Side-chain swaps in a minibinder against a DinB family protein

The target, a DinB family protein from an Armatimonadota bacterium, poses a problem of mixed chemistry. Its largely helical site places aromatic and aliphatic side chains among amides and a carboxylate, so a binder has to cover nonpolar surface while accommodating polar groups. The starting design, a 75-residue minibinder, faces this site with a β-sheet.

Target sequence, possibly one domain of the protein: MSVSSATLAQMVRNSAGALGKAASGLGEHFAWRPLDKGRSAHDQVLEVAGLYLVTKQLIETGELPPLDRSAHLTAMAEFDTPEKALKQLTDAADLLGIAVEVAPTERLQKVVALPFGPGMEKTIAEVVLMAYWNTVYHEGQVNYIQTLNA

Starting binder sequence: MKIKVKTKVKYLPEGLKSVTFNVLVEDEKGKKYHFTIVFLFDKDNKLLLSKADKEFSKYLSIEDYKKKALEKIKQ

In silico complex, binder last:
Amino acid sequence: MSVSSATLAQMVRNSAGALGKAASGLGEHFAWRPLDKGRSAHDQVLEVAGLYLVTKQLIETGELPPLDRSAHLTAMAEFDTPEKALKQLTDAADLLGIAVEVAPTERLQKVVALPFGPGMEKTIAEVVLMAYWNTVYHEGQVNYIQTLNA
Amino acid sequence: MKIKVKTKVKYLPEGLKSVTFNVLVEDEKGKKYHFTIVFLFDKDNKLLLSKADKEFSKYLSIEDYKKKALEKIKQ
């Protein structure tokens, strides 16, 4: 992959901004959950922020951190207002962006095995790109929540 | 089966492009589903990554939507 670290960092920060704007635009529906097992914008913003912090740790240590099944619930309890959640999203995106910008090229080229089954070996740069892409996916979901409540 | 699609295209640095489809599907029994799929292409329009809801391919063709995405970025 030939995407520069500067471009990766810009993509992370800009996509976090777009998600944050979409989620903020929901107003009173920020915590609204689609019926069944749907996730609110609140859930999705903090899930994205959590992924940024995991990805930052991967860049810094060169190893995937252990999966923490309680991390989302902890984040939901800690960042329990729209202002806190959106600030956490922005802050986590900036931390990841900095980690990408300062990482040696060799670190970004290191291959790691993702825990999603066989054939999921990715460079750390590709994992950053997956974090970007996950953010855009959640922006789409949040825009759909807006449609349901408009 | 009835389908409504909202499309968003983003042009990014270094010739990267992102295409998002939000797809509303109504089956023959009137049940409604919402799916999101995102494609990311490089400067040469080669697919780098795609992500769709788990059940996307049960109702919709990922390959058809990849073709639709390529049409959008070549306009």

All structures and binding effects here are computed and still await experimental testing. Each variant is built on, and compared with, the best design so far, called the template.

1. P13V/E14L alters the end of the binder's first strand and the following loop. Pro13 rests on target Thr7, while Glu14 hydrogen-bonds to target Ser4 and Thr7. The variant is predicted to bind far less tightly than the template and is set aside. No reliable placement emerges for it. Losing the proline's rigidity or the polarity of the loop residue could be responsible.

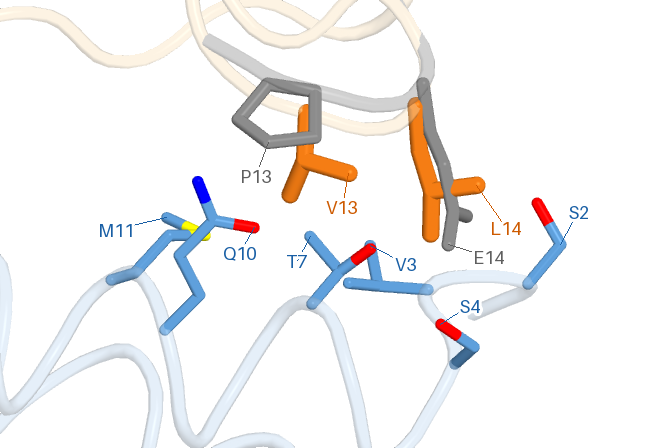
P13V/E14L laid onto the template's pose near target Ser4, Thr7 and Met11, with old side chains gray, new ones orange and target residues blue. Throughout, dashed lines are the polar contacts of just the one model drawn; the discussion ignores those that don't recur across predictions.

2. E14A/L16M changes the same hydrogen-bonding glutamate along with Leu16, which lies in the second strand against target Val3 and Met11. Applied to the template, the pair is computed to disfavor binding strongly and is dropped. The binding geometry is uncertain. Alanine would reach less of the target's N-terminal segment and methionine is more flexible than leucine, but their effects cannot be separated.

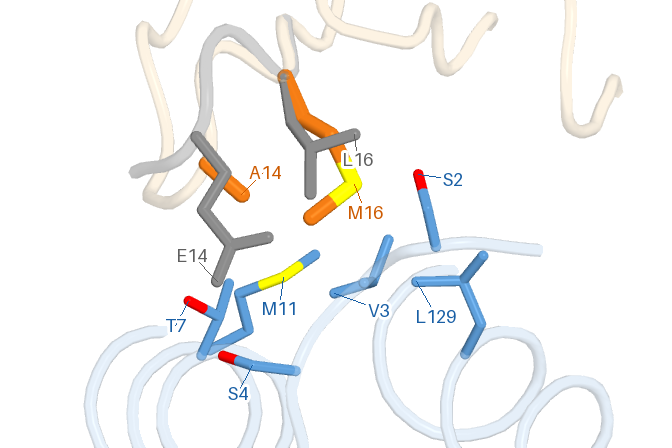
E14A/L16M laid onto the template's pose beside target Val3, Ser4, Thr7 and Met11.

3. V38A/L49M acts on the third and fourth strands, where Val38 contacts target Trp133, Val136 and Tyr137, and Leu49 contacts target Leu129 and Met130. The predicted verdict is a greatly improved binder, which becomes the template. Ala38 retains Trp133 and Tyr137, and Met49 extends the leucine's contacts to Trp133. The binder shifts: its Ser18 gains a hydrogen bond to Trp133, Pro13 meets target Met11, and Glu14 trades its hydrogen bonds for contact with target Val3. A smaller side chain paired with a longer, pliable one plausibly seats the sheet better around the indole ring, though neither swap can be credited alone.

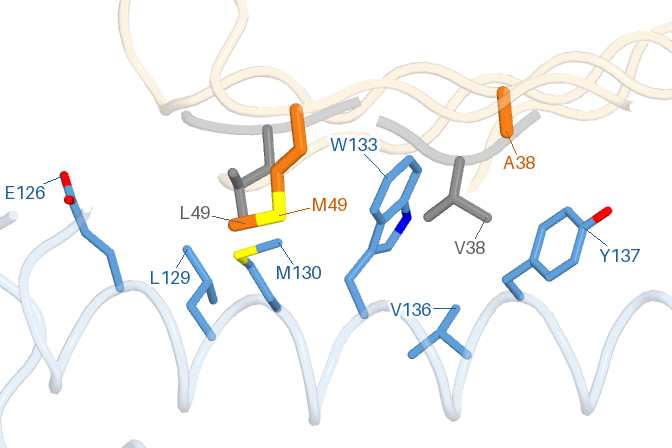
V38A/L49M with target Leu129, Met130, Trp133, Val136 and Tyr137.

4. F39M/L48Q replaces Phe39, in the third strand, which only grazes target Trp133, and Leu48, in the fourth, which lightly brushes target Lys122 and Leu129. According to the model, the pair likely diminishes binding sharply, and the template stands. Met39 has no lasting target contact, Gln48 meets target Met1, and binder Asp53 gains a hydrogen bond to target Tyr137. These contacts do not explain the loss, which may arise from poorer packing within the binder.

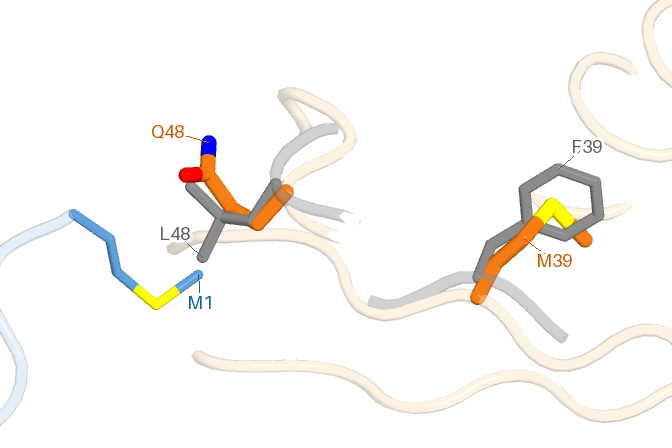
F39M/L48Q near target Met1, with the old binder laid onto the new pose.

5. K68L changes a lysine in the binder's helix that has no persistent contact with the target. The variant is predicted to bind more tightly and becomes the template. Leu68 also stays off the interface, but binder Asn22 gains a hydrogen bond to target Gln141. The benefit is presumably indirect, perhaps because leucine steadies the helix against the sheet.

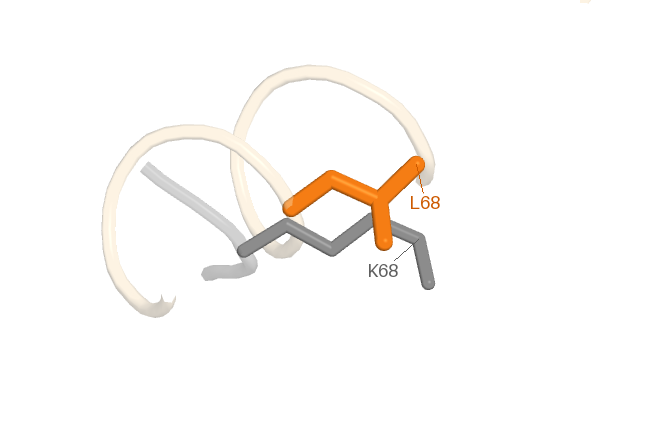
K68L, with no target residue close enough to be drawn.

6. K31S/L48I combines a swap at Lys31, a third-strand residue clear of the target, with another at Leu48, on the fringe of target Lys122 and Leu129. In the calculation the pair disfavors binding, so it is not kept. Both new residues have the same relation to the target as the old ones, yet the bond from binder Asn22 to target Gln141 disappears. A subtle change in the sheet is possible, but the cause is unresolved.

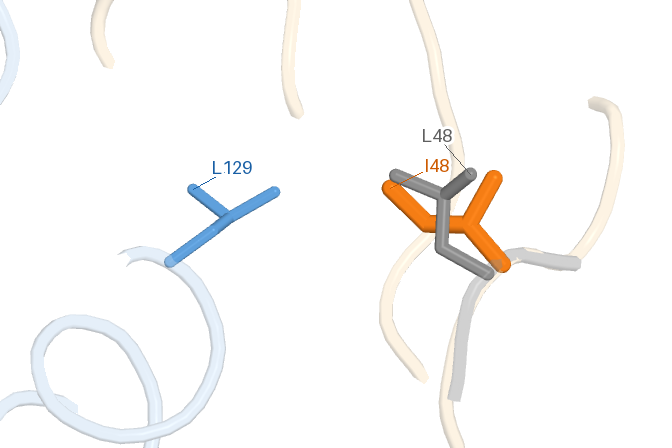
L48I beside target Leu129.

7. L12I/L40N alters Leu12, which sits in the first strand against target Tyr132 and Val136, and Leu40, which sits in the third against target Trp133. The modelled result is a severely impaired binder, leaving the template in place. The variant cannot be positioned with confidence. Isoleucine branches closer to the backbone and may fit the leucine's space poorly, while asparagine would put a polar amide against an aromatic surface.

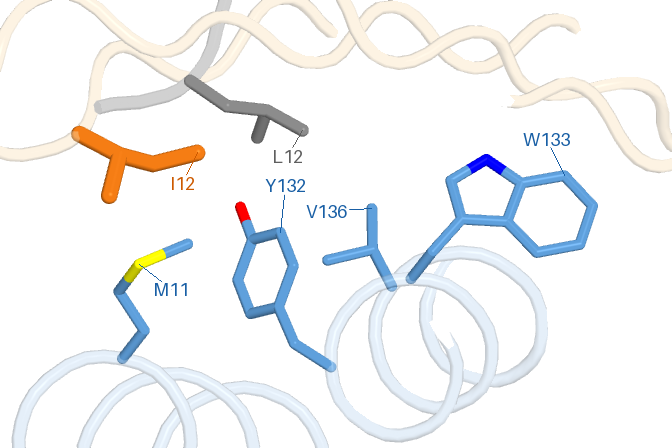
L12I with target Met11, Tyr132, Trp133 and Val136.

8. M49R replaces the methionine lying across target Leu129, Met130 and Trp133. The model indicates that this swap likely weakens binding greatly, and it is discarded. No dependable pose is found. Arginine is also long and flexible, so the probable difficulty is accommodating its bulky, charged guanidinium group on a hydrophobic patch.

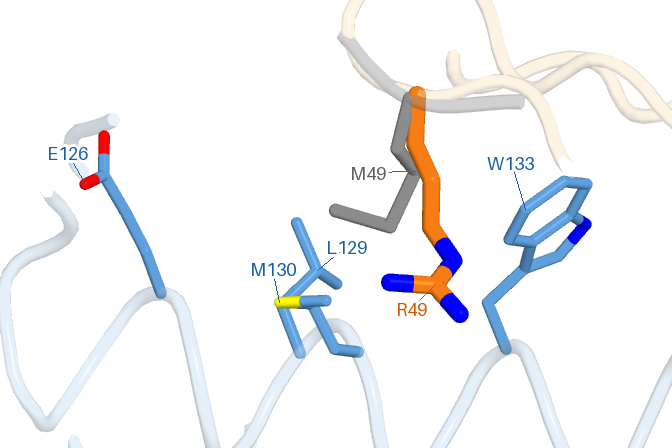
M49R laid onto the template's pose near target Glu126, Leu129, Met130 and Trp133.

9. E14Q/L48F changes Glu14, which now rests on target Val3 and Thr7, and Leu48, with its marginal contacts to target Lys122 and Leu129. The variant is expected to bind about as tightly as the template, which is retained. Gln14 preserves the glutamate's contacts, suggesting that the charge is dispensable. Phe48 makes a backbone hydrogen bond to Lys122 and lies against target Glu126, Leu129 and Met130. Binder Leu16 also reaches Leu129, while Met49 loses it, so the added contacts may partly just replace an existing one.

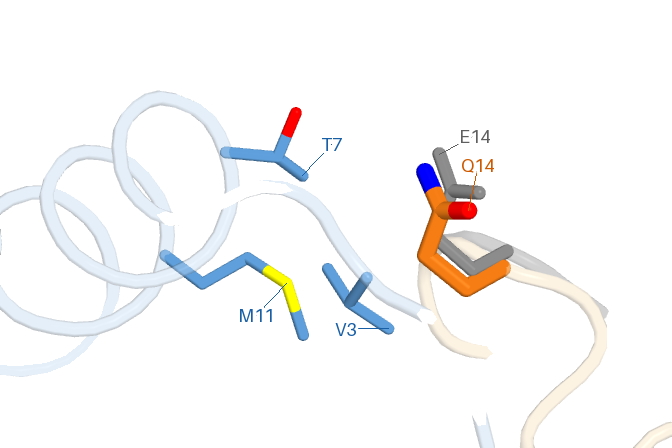
E14Q beside target Val3, Thr7 and Met11.

10. K10V/F39I replaces first-strand Lys10, which forms a salt bridge with target Glu139, and Phe39, at the edge of target Trp133. Applied to the template, these swaps are predicted to disfavor binding heavily and are not adopted. Val10 loses touch with the target, and Ile39 remains peripheral. As the binder shifts, its Lys8 takes up the salt bridge and Glu14 bonds to target Ser4, but Ser18, Leu12 and Pro13 release target Trp133, Val136 and Met11, respectively. Lys10 may help hold the sheet in register, although this second replacement of Phe39 could also be the cause.

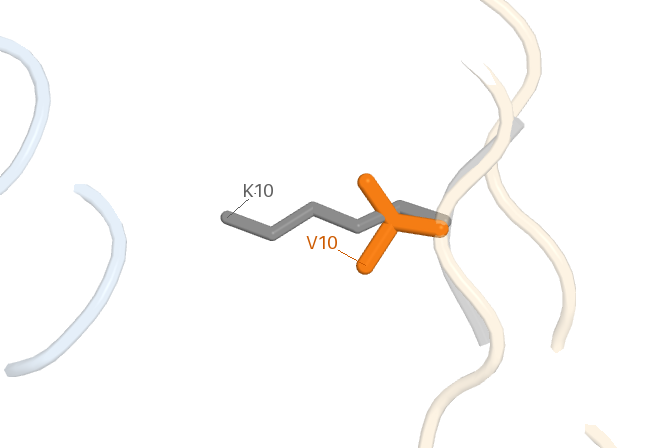
K10V, with the old binder laid onto the new pose and no target residue close enough to be drawn.

11. L40Q/M49H alters Leu40 and Met49, which both contact target Trp133, the methionine also covering target Leu129 and Met130. The computed verdict is a much poorer binder, and the template is unchanged. The variant has no well-defined position on the target. As with Asn40 and Arg49, polar groups probably pay a desolvation cost that this nonpolar surface does not repay.

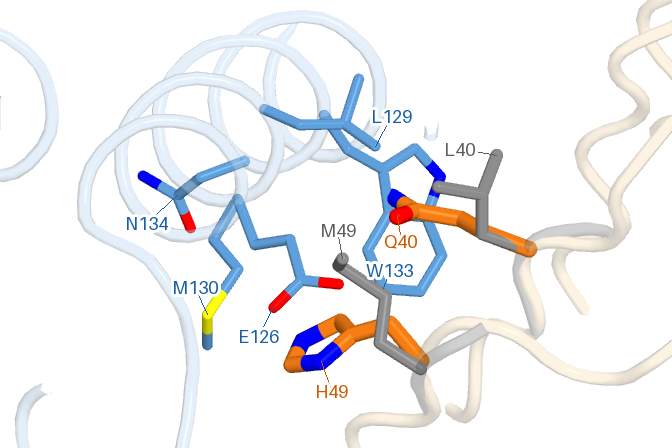
L40Q/M49H laid onto the template's pose near target Leu129, Met130, Trp133 and Asn134.

12. N22Y/Y33W changes second-strand Asn22, which hydrogen-bonds to target Gln141 and touches target Tyr144, and third-strand Tyr33, which skims target Leu35. By the model's estimate, the pair likely enhances binding, and it is carried into the template. Tyr22 lies against target Gly140 and Tyr144 and hydrogen-bonds to the Gly140 backbone, while Trp33 stays marginal. Glycine leaves room on a helix for a ring to approach the main chain, so Tyr22 is the more plausible contributor, though it is not tested alone.

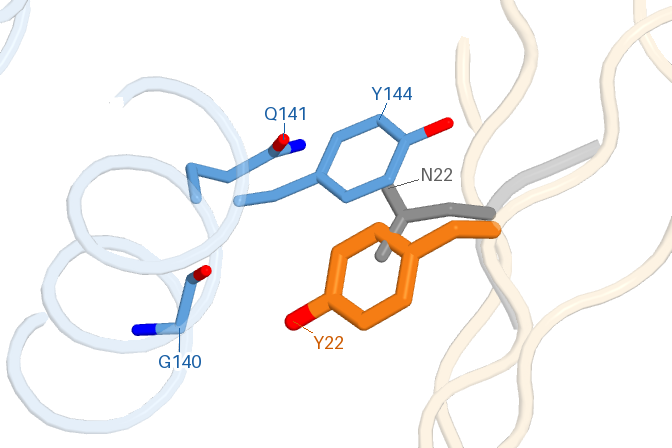
N22Y with target Gly140, Gln141 and Tyr144.

13. K6R/T36K replaces Lys6, a first-strand residue just within reach of target Thr147, and third-strand Thr36, which contacts target Tyr137 and hydrogen-bonds to target Gln141. The variant is predicted to bind less tightly than the template and is left behind. Arg6 only brushes target Tyr144. Lys36 still touches Gln141 but loses the hydrogen bond and Tyr137, while binder Tyr22 packs less against target Gly140 and His34 leaves Tyr144. Lysine may be too long for a space that suits a compact hydroxyl side chain.

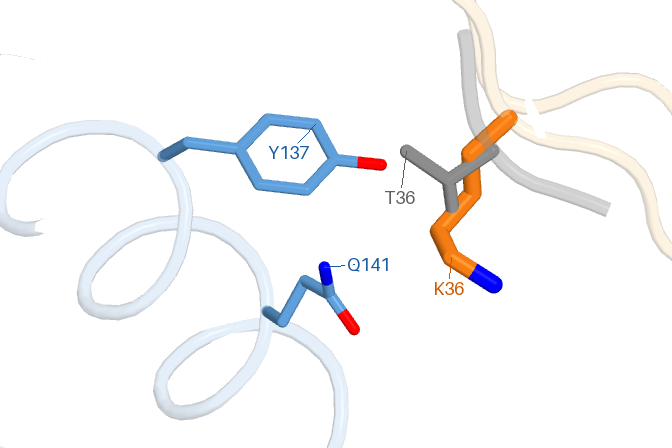
T36K with target Tyr137 and Gln141.

14. S18G removes the second-strand side chain of the residue hydrogen-bonded to target Trp133. This swap is computed to disfavor binding strongly, so serine stays. Gly18 scarcely reaches the tryptophan, and the binder moves. Its Pro13 and Glu14 find new contacts, mainly near the target's N-terminus, but Lys10 loses target Glu139 and Tyr22 loses its bond to target Gly140. Serine probably helps fix the pose through the indole NH, and glycine may also loosen the strand.

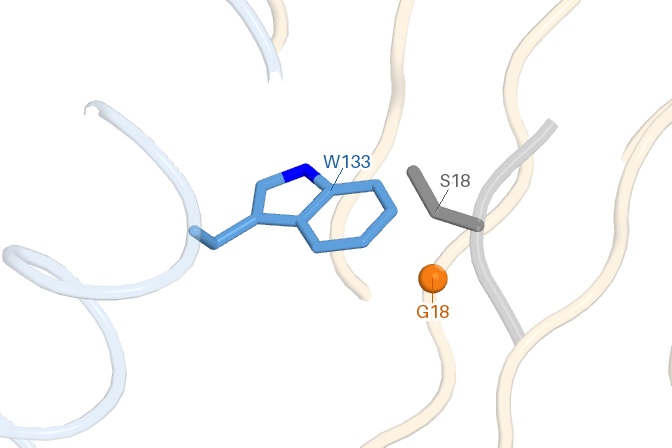
S18G beside target Trp133.

15. D53N changes a loop aspartate that has only slight contact with target Tyr137. The prediction is an equivalent binder, and the template is kept. Asn53 makes no consistent target contact, which suggests that this carboxylate contributes little in the current pose.

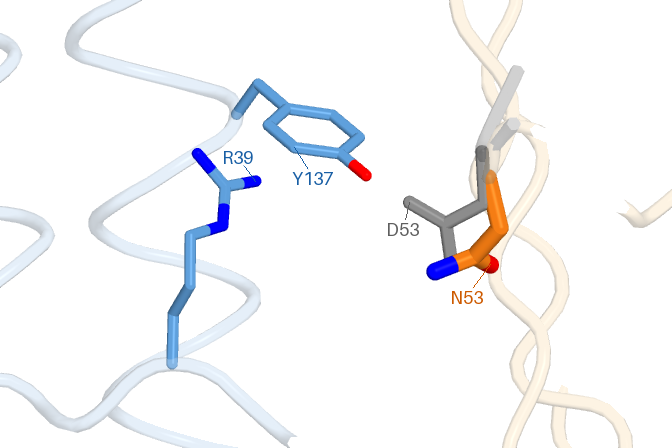
D53N near target Arg39 and Tyr137.

16. L12A shortens the leucine that rests on target Tyr132 and Val136. From what the model shows, the swap likely causes a large loss of binding, and it is not retained. No credible pose results. Alanine presumably leaves this hydrophobic contact unfilled. Together with the isoleucine-containing variant, this suggests that leucine's reach matters, and possibly its shape.

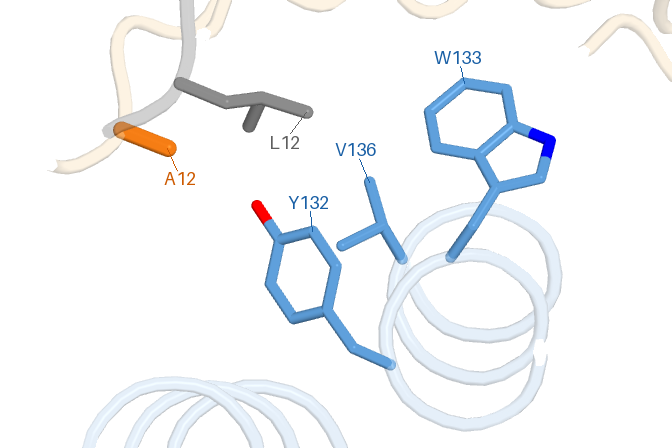
L12A with target Tyr132, Trp133 and Val136.

The best design overall is variant 12, which carries N22Y/Y33W/V38A/L49M/K68L relative to the start. It is predicted to bind far better than the starting design, with a confidently modelled interface.

Final binder sequence: MKIKVKTKVKYLPEGLKSVTFYVLVEDEKGKKWHFTIAFLFDKDNKLLMSKADKEFSKYLSIEDYKKLALEKIKQ

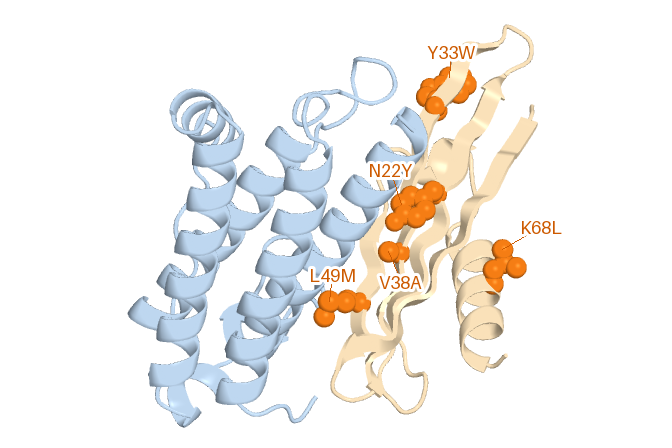
The final complex, with the target pale blue, the binder pale orange and side chains that differ from the start as orange spheres.

The predictions favor an interface centered on target Trp133. Around it, the binder supplies a small side chain at Ala38, hydrophobic ones at Leu40 and Met49, and a hydrogen-bonding serine at position 18, with Lys51 alongside bonding to target Asn134. Binder Leu12 covers target Tyr132 and Val136, and Lys10 pairs with target Glu139. Farther along the target helix, the favored arrangement has compact binder Thr36 at Gln141 and aromatic binder Tyr22 over Gly140 and Tyr144. Away from the interface, leucine is preferred to lysine at binder position 68.

The clearest things to avoid in the binder, each shown by a single swap, are alanine at 12, glycine at 18 and arginine at 49. Paired swaps also argue, less decisively, against polar residues at 40, lysine at 36, and replacing Lys10 or Phe39. The negative charges at binder positions 14 and 53 appear optional.